The target is formyltetrahydrofolate deformylase from Gammaproteobacteria, possibly a single domain of it.

Target sequence: MKLKLTPTQNLCVGFLESGYELIQLDEQFFFVKGDRRQKVLPKTLEALVNRGALLHQKDGSYCLTDEFMEHRRRMRSPDSAQAIRH

Starting nanobody binder, numbered sequentially along the chain: EVQLVESGGGVVQPGRSLRLSCAASGFTVRWSSMHWVRQAPGKGLEWIGNILLAGRTEYNPSLKSLVTISRDDSTNTLYLQMNSLRAEDTAIYYCARAVRVYNSSGEVEHEIYWGKGTLVTVSS

Folding the sequences together gives this model.
Amino acid sequence: MKLKLTPTQNLCVGFLESGYELIQLDEQFFFVKGDRRQKVLPKTLEALVNRGALLHQKDGSYCLTDEFMEHRRRMRSPDSAQAIRH
Amino acid sequence: EVQLVESGGGVVQPGRSLRLSCAASGFTVRWSSMHWVRQAPGKGLEWIGNILLAGRTEYNPSLKSLVTISRDDSTNTLYLQMNSLRAEDTAIYYCARAVRVYNSSGEVEHEIYWGKGTLVTVSS
């Protein structure tokens, strides 16, 4: 899987990888962790779902897909790329 | 204020089809985790299926061939299409919205908003 994300999409993925939860307050969406919160547009979330990076779950929560997380681990680590060569 | 109002229930003959509607206000259905659930007389709740962001749907495997969930974003309305109705499909049908929200202590929790339900009676 080759996923080229926009800077905004990458930022959203980064929040989820860092343990933020996604909540809805009124008509707005926020990544939250402790006292921190950051607004996100639902169209960004929709785009991530359409690209196979994000899963919208039954309870209203969101998580990264297993396929996307595996892809990110392989592409993120120079040691992982070098291990493949060895 | 979040409101969910189901309609389209009534008495139908076995083998017929029926479409239920859920008119939503106070939130946007397109961005929400929306569900259909039913409760037959004297039984517990039975999950029928959902429609999620990007139009992704999931169904109870026992009902998958008989039901279809859709939405109309322009009217903010959720639908349940039911085909080949049987007596065991007699139930109160509810739409529901599942979200993650802040509680009074500032922690994130799961919340479900329920409609009032619409009765479907399949009578031979």
């Amino acid at each position: 899987m080759k996923l080229k994300l926009t800077p905004t999409q990458n930022l959203c993925v980064g929040f989820l990888e860092s343990g933020y939860e996604l909540i809805q307050l009124d008509e707005q969406f926020f990544f939250v962790k402790g006292d921190r919160r950051q607004k996100v547009l639902p169209k960004t979330l929709e785009a991530l779902v359409n690209r196979g990076a994000l899963l919208h779950q039954k309870d209203g929560s969101y998580c990264l897909t297993d396929e996307f997380m595996e892809h990110r681990r392989r592409m993120r680590s120079p040691d992982s790329a070098q291990a493949i060569r060895h | 204020e979040v409101q969910l109002v189901e309609s389209g229930g009534g008495v139908v003959q076995p083998g017929r089809s029926l479409r239920l509607s859920c008119a939503a206000s106070g939130f946007t259905v397109r961005w929400s985790s929306m569900h259909w659930v039913r409760q037959a007389p004297g039984k517990g709740l039975e999950w029928i299926g959902n429609i999620l962001l990007a139009g992704r749907t999931e169904y109870n495997p026992s009902l998958k061939s008989l039901v279809t969930i859709s939405r109309d974003d322009s009217t903010n309305t959720l639908y349940l299409q039911m085909n080949s109705l049987r007596a065991e499909d007699t139930a109160i049908y509810y739409c529901a919205r599942a979200v993650r929200v802040y509680n009074s202590s500032g922690e994130v929790e799961h919340e479900i908003y329920w409609g009032k339900g619409t009765l479907v009676t399949v009578s031979s």

Every structure and outcome here is a computed prediction, and none comes from measurement.

Q: Is binding predicted to be tighter or looser after the binder mutations Trp31Phe and Leu53Gln?

A: Looser, so the starting design stays. Its Trp31, in CDR1, rests against target Phe29, Pro42, Lys43 and Glu46, while its Leu53, in CDR2, sits among target Leu45, Glu46, His56 and Tyr62. The variant cannot be placed reliably on the target. A smaller ring and a polar amide may cover these surfaces poorly, but neither mutation can be blamed alone.

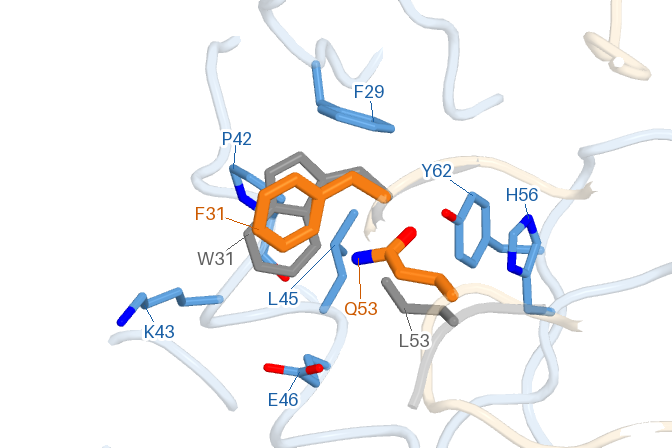
Trp31Phe and Leu53Gln, overlaid on the earlier pose near target Phe29, Pro42 and His56, with old side chains gray, new ones orange and target residues blue. Throughout, dashed lines are the polar contacts of just the one model drawn; only those that persist from model to model count as bonds in the text.

Q: Would Tyr102Leu likely compromise the binder's hold on the target?

A: Unlikely; the hold would probably tighten, and this becomes the best design so far. In CDR3, tyrosine touches target Ile23 and Val32, whereas leucine keeps only Ile23. Binder Arg100 gains a salt bridge to target Asp59 and contact with Gly60, and binder Val99 meets target Gln24, though binder Arg97 and His110 lose hydrogen bonds. The smaller hydrophobic side chain may let the loop settle more favorably.

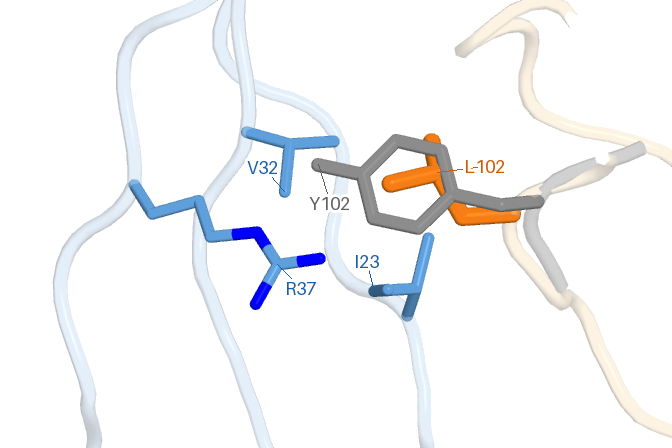
Tyr102Leu beside target Ile23, Val32 and Arg37.

Q: Is Ser33Tyr expected to make the binder stickier to the target?

A: No, less sticky in the prediction, so serine stays. This CDR1 serine hydrogen-bonds to the backbone of target Lys58. Tyrosine bonds to the Gly60 backbone instead and leans on target His56, but binder His35 lets go of Lys58 and binder Thr28 loses its bond to target Glu27. The bulky ring seems to make its contacts at its neighbors' expense.

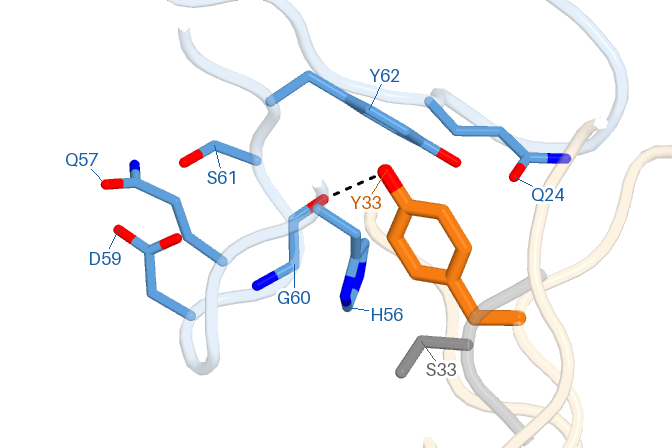
Ser33Tyr among target His56, Gln57, Asp59 and Gly60.

Q: Tighter or looser predicted binding after Arg100Glu?

A: Much looser, and the mutation is dropped. Arg100, in CDR3, forms salt bridges with target Glu21 and Asp59, lies against Gly60 and Ser61, and shares a backbone hydrogen bond with Gln24. With glutamate, no dependable binding arrangement emerges. A negative charge between two acidic residues plausibly turns attraction into repulsion.

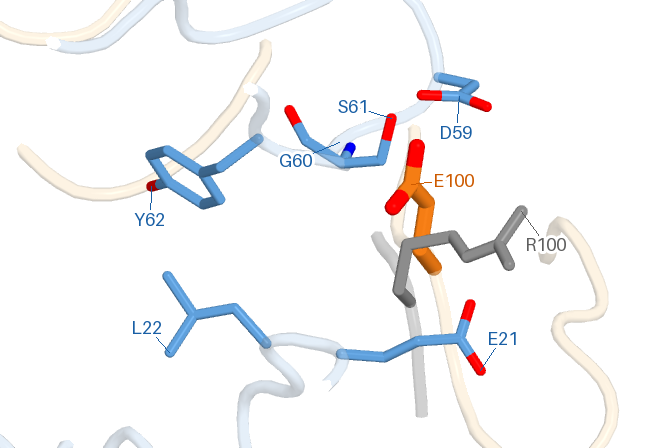
Arg100Glu, overlaid on the earlier pose near target Glu21, Asp59 and Ser61.

Q: Would Leu53Tyr be likely to weaken the binder's hold?

A: Yes, it likely would, so leucine remains. Leucine fits between target Leu45 and Glu46 on a helix and His56 and Tyr62 on strands, with its backbone hydrogen-bonded to His56. The tyrosine variant's placement is too uncertain to assign contacts. Its long, rigid ring may be too large for this space.

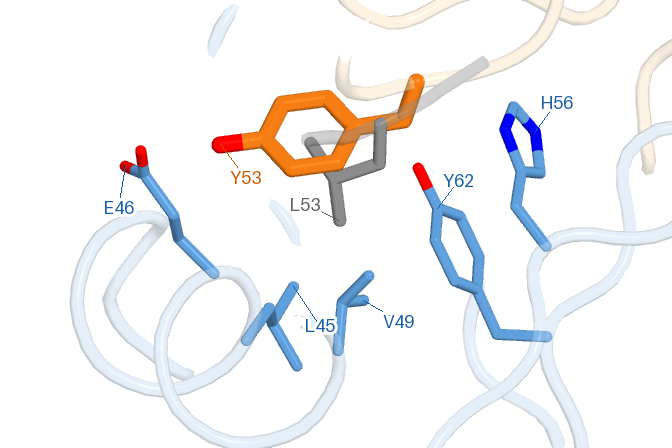
Leu53Tyr with target Leu45, Glu46, His56 and Tyr62.

Q: Does Ala54Tyr make the modelled binder stickier?

A: No, it is predicted to be less sticky, and alanine is retained. This CDR2 residue trades contact with target Val49 for contact with Asn50. Elsewhere, binder Leu102 reaches target Val32, while binder Arg100 leaves target Gly60. A methyl group may suit the close approach to the target helix better than a large ring does.

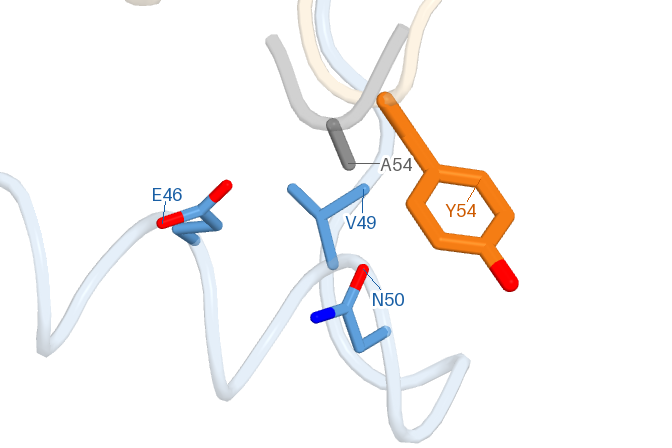
Ala54Tyr next to target Glu46, Val49 and Asn50.

Q: Should we expect tighter or looser binding after His110Thr?

A: Tighter, by prediction, and the mutation is carried forward. In the best design so far, this CDR3 histidine simply rests against target Asp59. Threonine keeps that contact and adds a hydrogen bond to the Asp59 backbone, which histidine also makes in the starting design. A short side chain with a hydroxyl appears to suit the loop now that it carries Leu102.

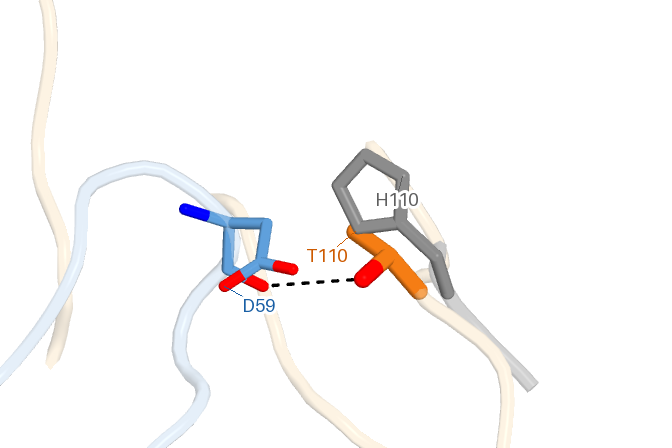
His110Thr beside target Asp59.

Q: Would Arg100Tyr likely compromise the hold on the target?

A: Yes, probably severely, so arginine stays. Tyrosine cannot replace the salt bridges to target Glu21 and Asp59, and the variant has no convincing docked position. Since a neutral ring and a negative glutamate both fare far worse, repulsion alone is an incomplete explanation. This site seems to need arginine's positive charge and reach.

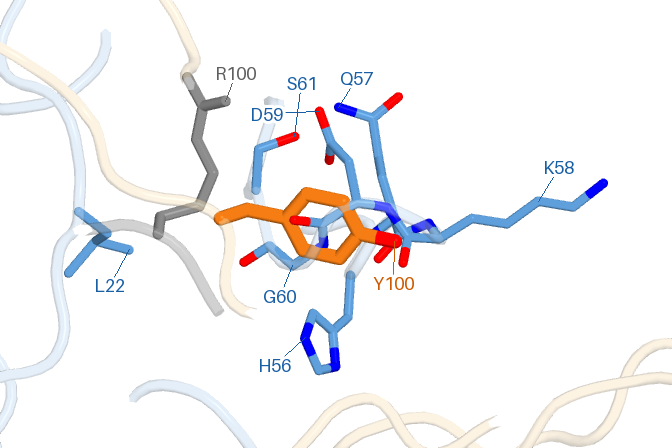
Arg100Tyr, overlaid on the earlier pose near target Asp59, Gly60 and Ser61.

Q: Is the binder predicted to be stickier with Ser32Asn?

A: Yes, stickier, making this the best design so far. The CDR1 serine only grazes target His56, whereas asparagine hydrogen-bonds to target Gln24. Binder Arg97 also regains its bond to Gln24, although binder Thr28 loses its bond to target Glu27. Amides can both donate and accept hydrogen bonds, and the richer network around Gln24 probably outweighs the loss.

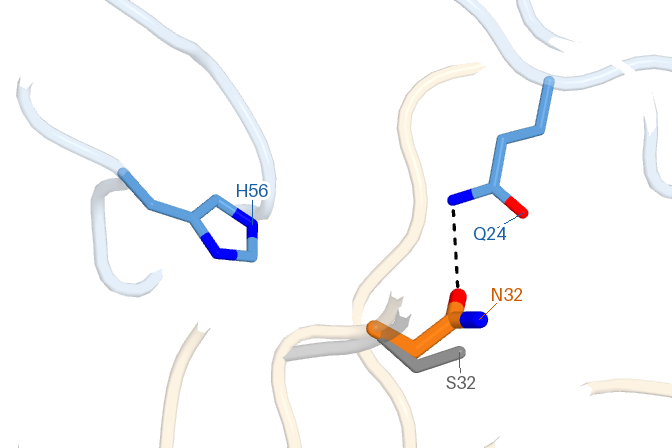
Ser32Asn with target Gln24 and His56.

Q: Is computed binding tighter or looser after Val108Pro?

A: Neither, really, and proline is not adopted. Both side chains lie against target Glu21 and Ile23 from this CDR3 position. Binder Arg100 picks up target Ile23 while giving up its Asp59 salt bridge and its contact with Gly60. Proline's compact ring apparently fills much the same space as valine.

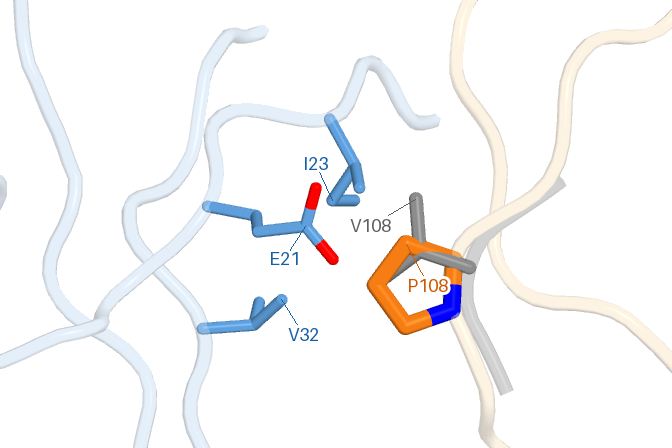
Val108Pro near target Glu21, Ile23 and Val32.

Q: Would Ser33Ala and Val108Thr together be likely to weaken the hold?

A: Unlikely; it would probably tighten, and both mutations are kept. Alanine gives up serine's bond to the target Lys58 backbone and only brushes that region. Threonine, shaped much like valine, still contacts target Glu21 and Ile23 and adds a hydrogen bond to Glu21. Binder Leu102 gains target Val32, and binder Arg100 gains Ile23 but loses its Asp59 salt bridge. The new hydroxyl is a plausible contributor, but neither mutation is tested alone.

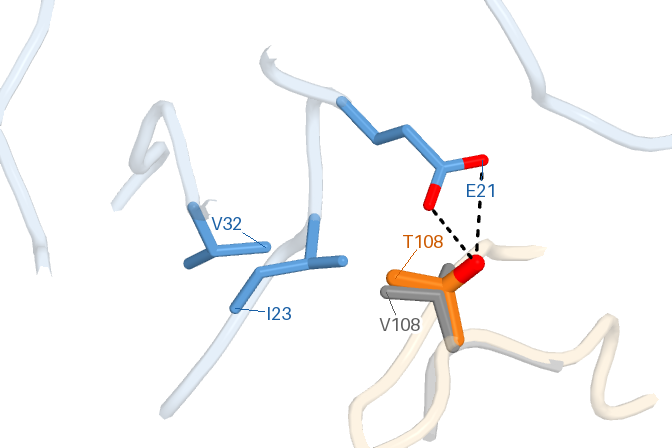
Val108Thr near target Glu21, Ile23 and Val32.

Q: Does Val101Met make the binder stickier in the model?

A: No, it is predicted to be about equally sticky, so valine stays. Either residue at this CDR3 position only skims target Ile23 and Gln24, so the extra length finds little use. Binder Arg56 loses its packing and hydrogen bond with target Val49, and binder Leu102 leaves target Val32, which suggests that these contacts are dispensable.

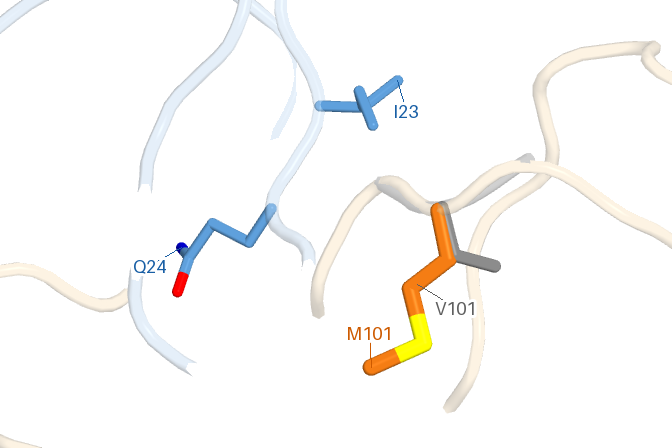
Val101Met beside target Ile23 and Gln24.

Q: Tighter or looser predicted binding when Ala54Tyr is made in the current best design?

A: Looser again, and alanine remains. Tyrosine leaves target Val49 to lie against Glu46 and Asn50, this time hydrogen-bonding to Asn50. Binder Arg56 loses its bond to the Val49 backbone, but Val101Met tolerates that loss, so the contacts do not fully explain the result. Both tyrosine variants suggest that bulk is unwelcome here.

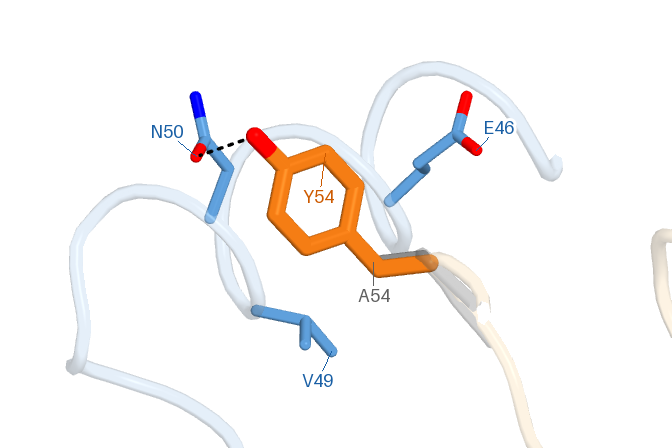
Ala54Tyr with target Glu46, Val49 and Asn50.

Q: Would Trp31Met likely compromise the binder's grip?

A: Yes, it likely would, and tryptophan is retained. Methionine still meets target Phe29 and Pro42 but misses Lys43 and Glu46. Binder Trp47, Leu53 and Ala54 also lose contact with target Lys58, Leu45 and Val49, respectively, while binder Arg56 gains target Leu55 and His56. A flexible chain probably cannot brace the interface as the broad indole ring does.

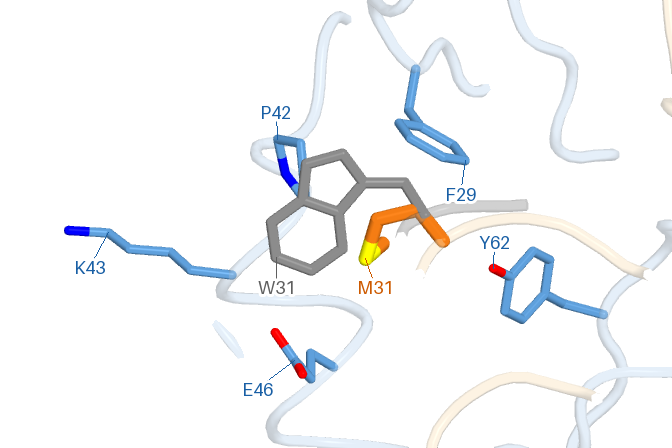
Trp31Met among target Phe29, Pro42, Lys43 and Glu46.

Q: Are Thr28Lys and Glu111Lys expected to make the binder stickier?

A: No, about equally sticky by prediction, and neither is kept. Binder position 28, in CDR1, hardly reaches target Glu27 before or after, and position 111, in CDR3, makes no lasting contact with either side chain. Added positive charge seems to offer little unless it actually engages an acidic partner.

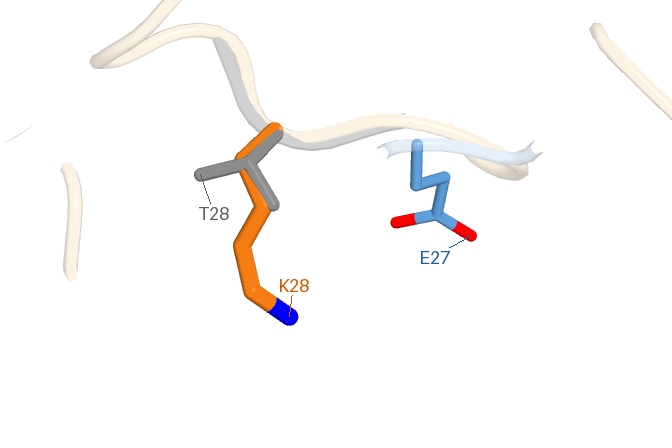
Thr28Lys near target Glu27.

Q: Is modelled binding tighter or looser after Leu53Val?

A: Neither, really, so leucine stays. Valine preserves contact with target Glu46 and His56, including the backbone hydrogen bond, but falls short of Leu45, Val49 and Tyr62. Binder Ala54 and Arg56 also lose Val49. The contacts leave it unclear why this costs so little, but the site appears to accept a smaller aliphatic residue more readily than tyrosine.

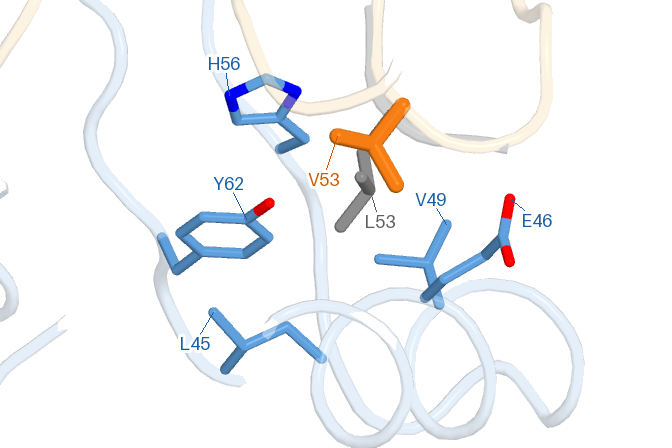
Leu53Val among target Leu45, Glu46, Val49, His56 and Tyr62.

The best design overall carries Ser32Asn, Ser33Ala, Tyr102Leu, Val108Thr and His110Thr. It is predicted to bind far better than the starting design, with a confidently modelled interface.

Final sequence: EVQLVESGGGVVQPGRSLRLSCAASGFTVRWNAMHWVRQAPGKGLEWIGNILLAGRTEYNPSLKSLVTISRDDSTNTLYLQMNSLRAEDTAIYYCARAVRVLNSSGETETEIYWGKGTLVTVSS

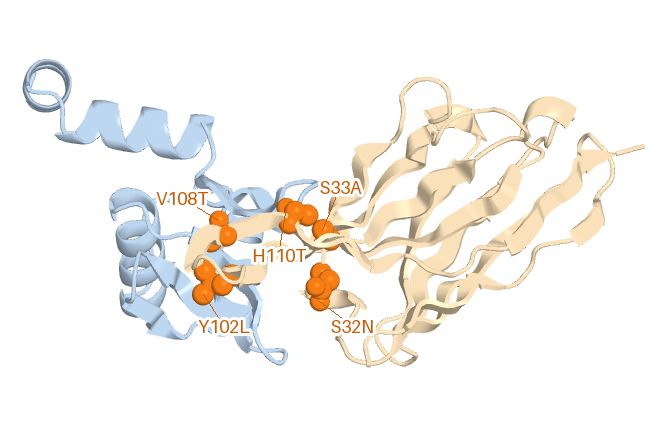
The whole final complex, with the target pale blue, the binder pale orange and side chains that differ from the start shown as orange spheres.

Against this target, the predictions favor arginine at binder position 100, paired with target Glu21, and tryptophan at 31, spread across target Phe29 and the nearby helix. They favor an aliphatic leucine or valine at 53, against target Glu46 and His56, with a small alanine at 54. Binder His35, Trp47 and Leu52 cover target His56 to Lys58, and binder Arg30 pairs with target Glu46, though no variant tests these positions.

Around that core, predicted binding benefits from leucine at 102 against target Ile23 and from compact hydrogen-bonding residues: asparagine at 32 for target Gln24 and threonine at 110 for the target Asp59 backbone. Threonine at 108, bonded to target Glu21, is favored in combination with alanine at 33.

The predictions argue most strongly against replacing Arg100 with an acidic or aromatic residue. They also disfavor methionine at 31 and tyrosine at 33, 53 or 54, even where the ring makes new contacts, and they show no gain from extra length or charge at binder positions that scarcely reach the target.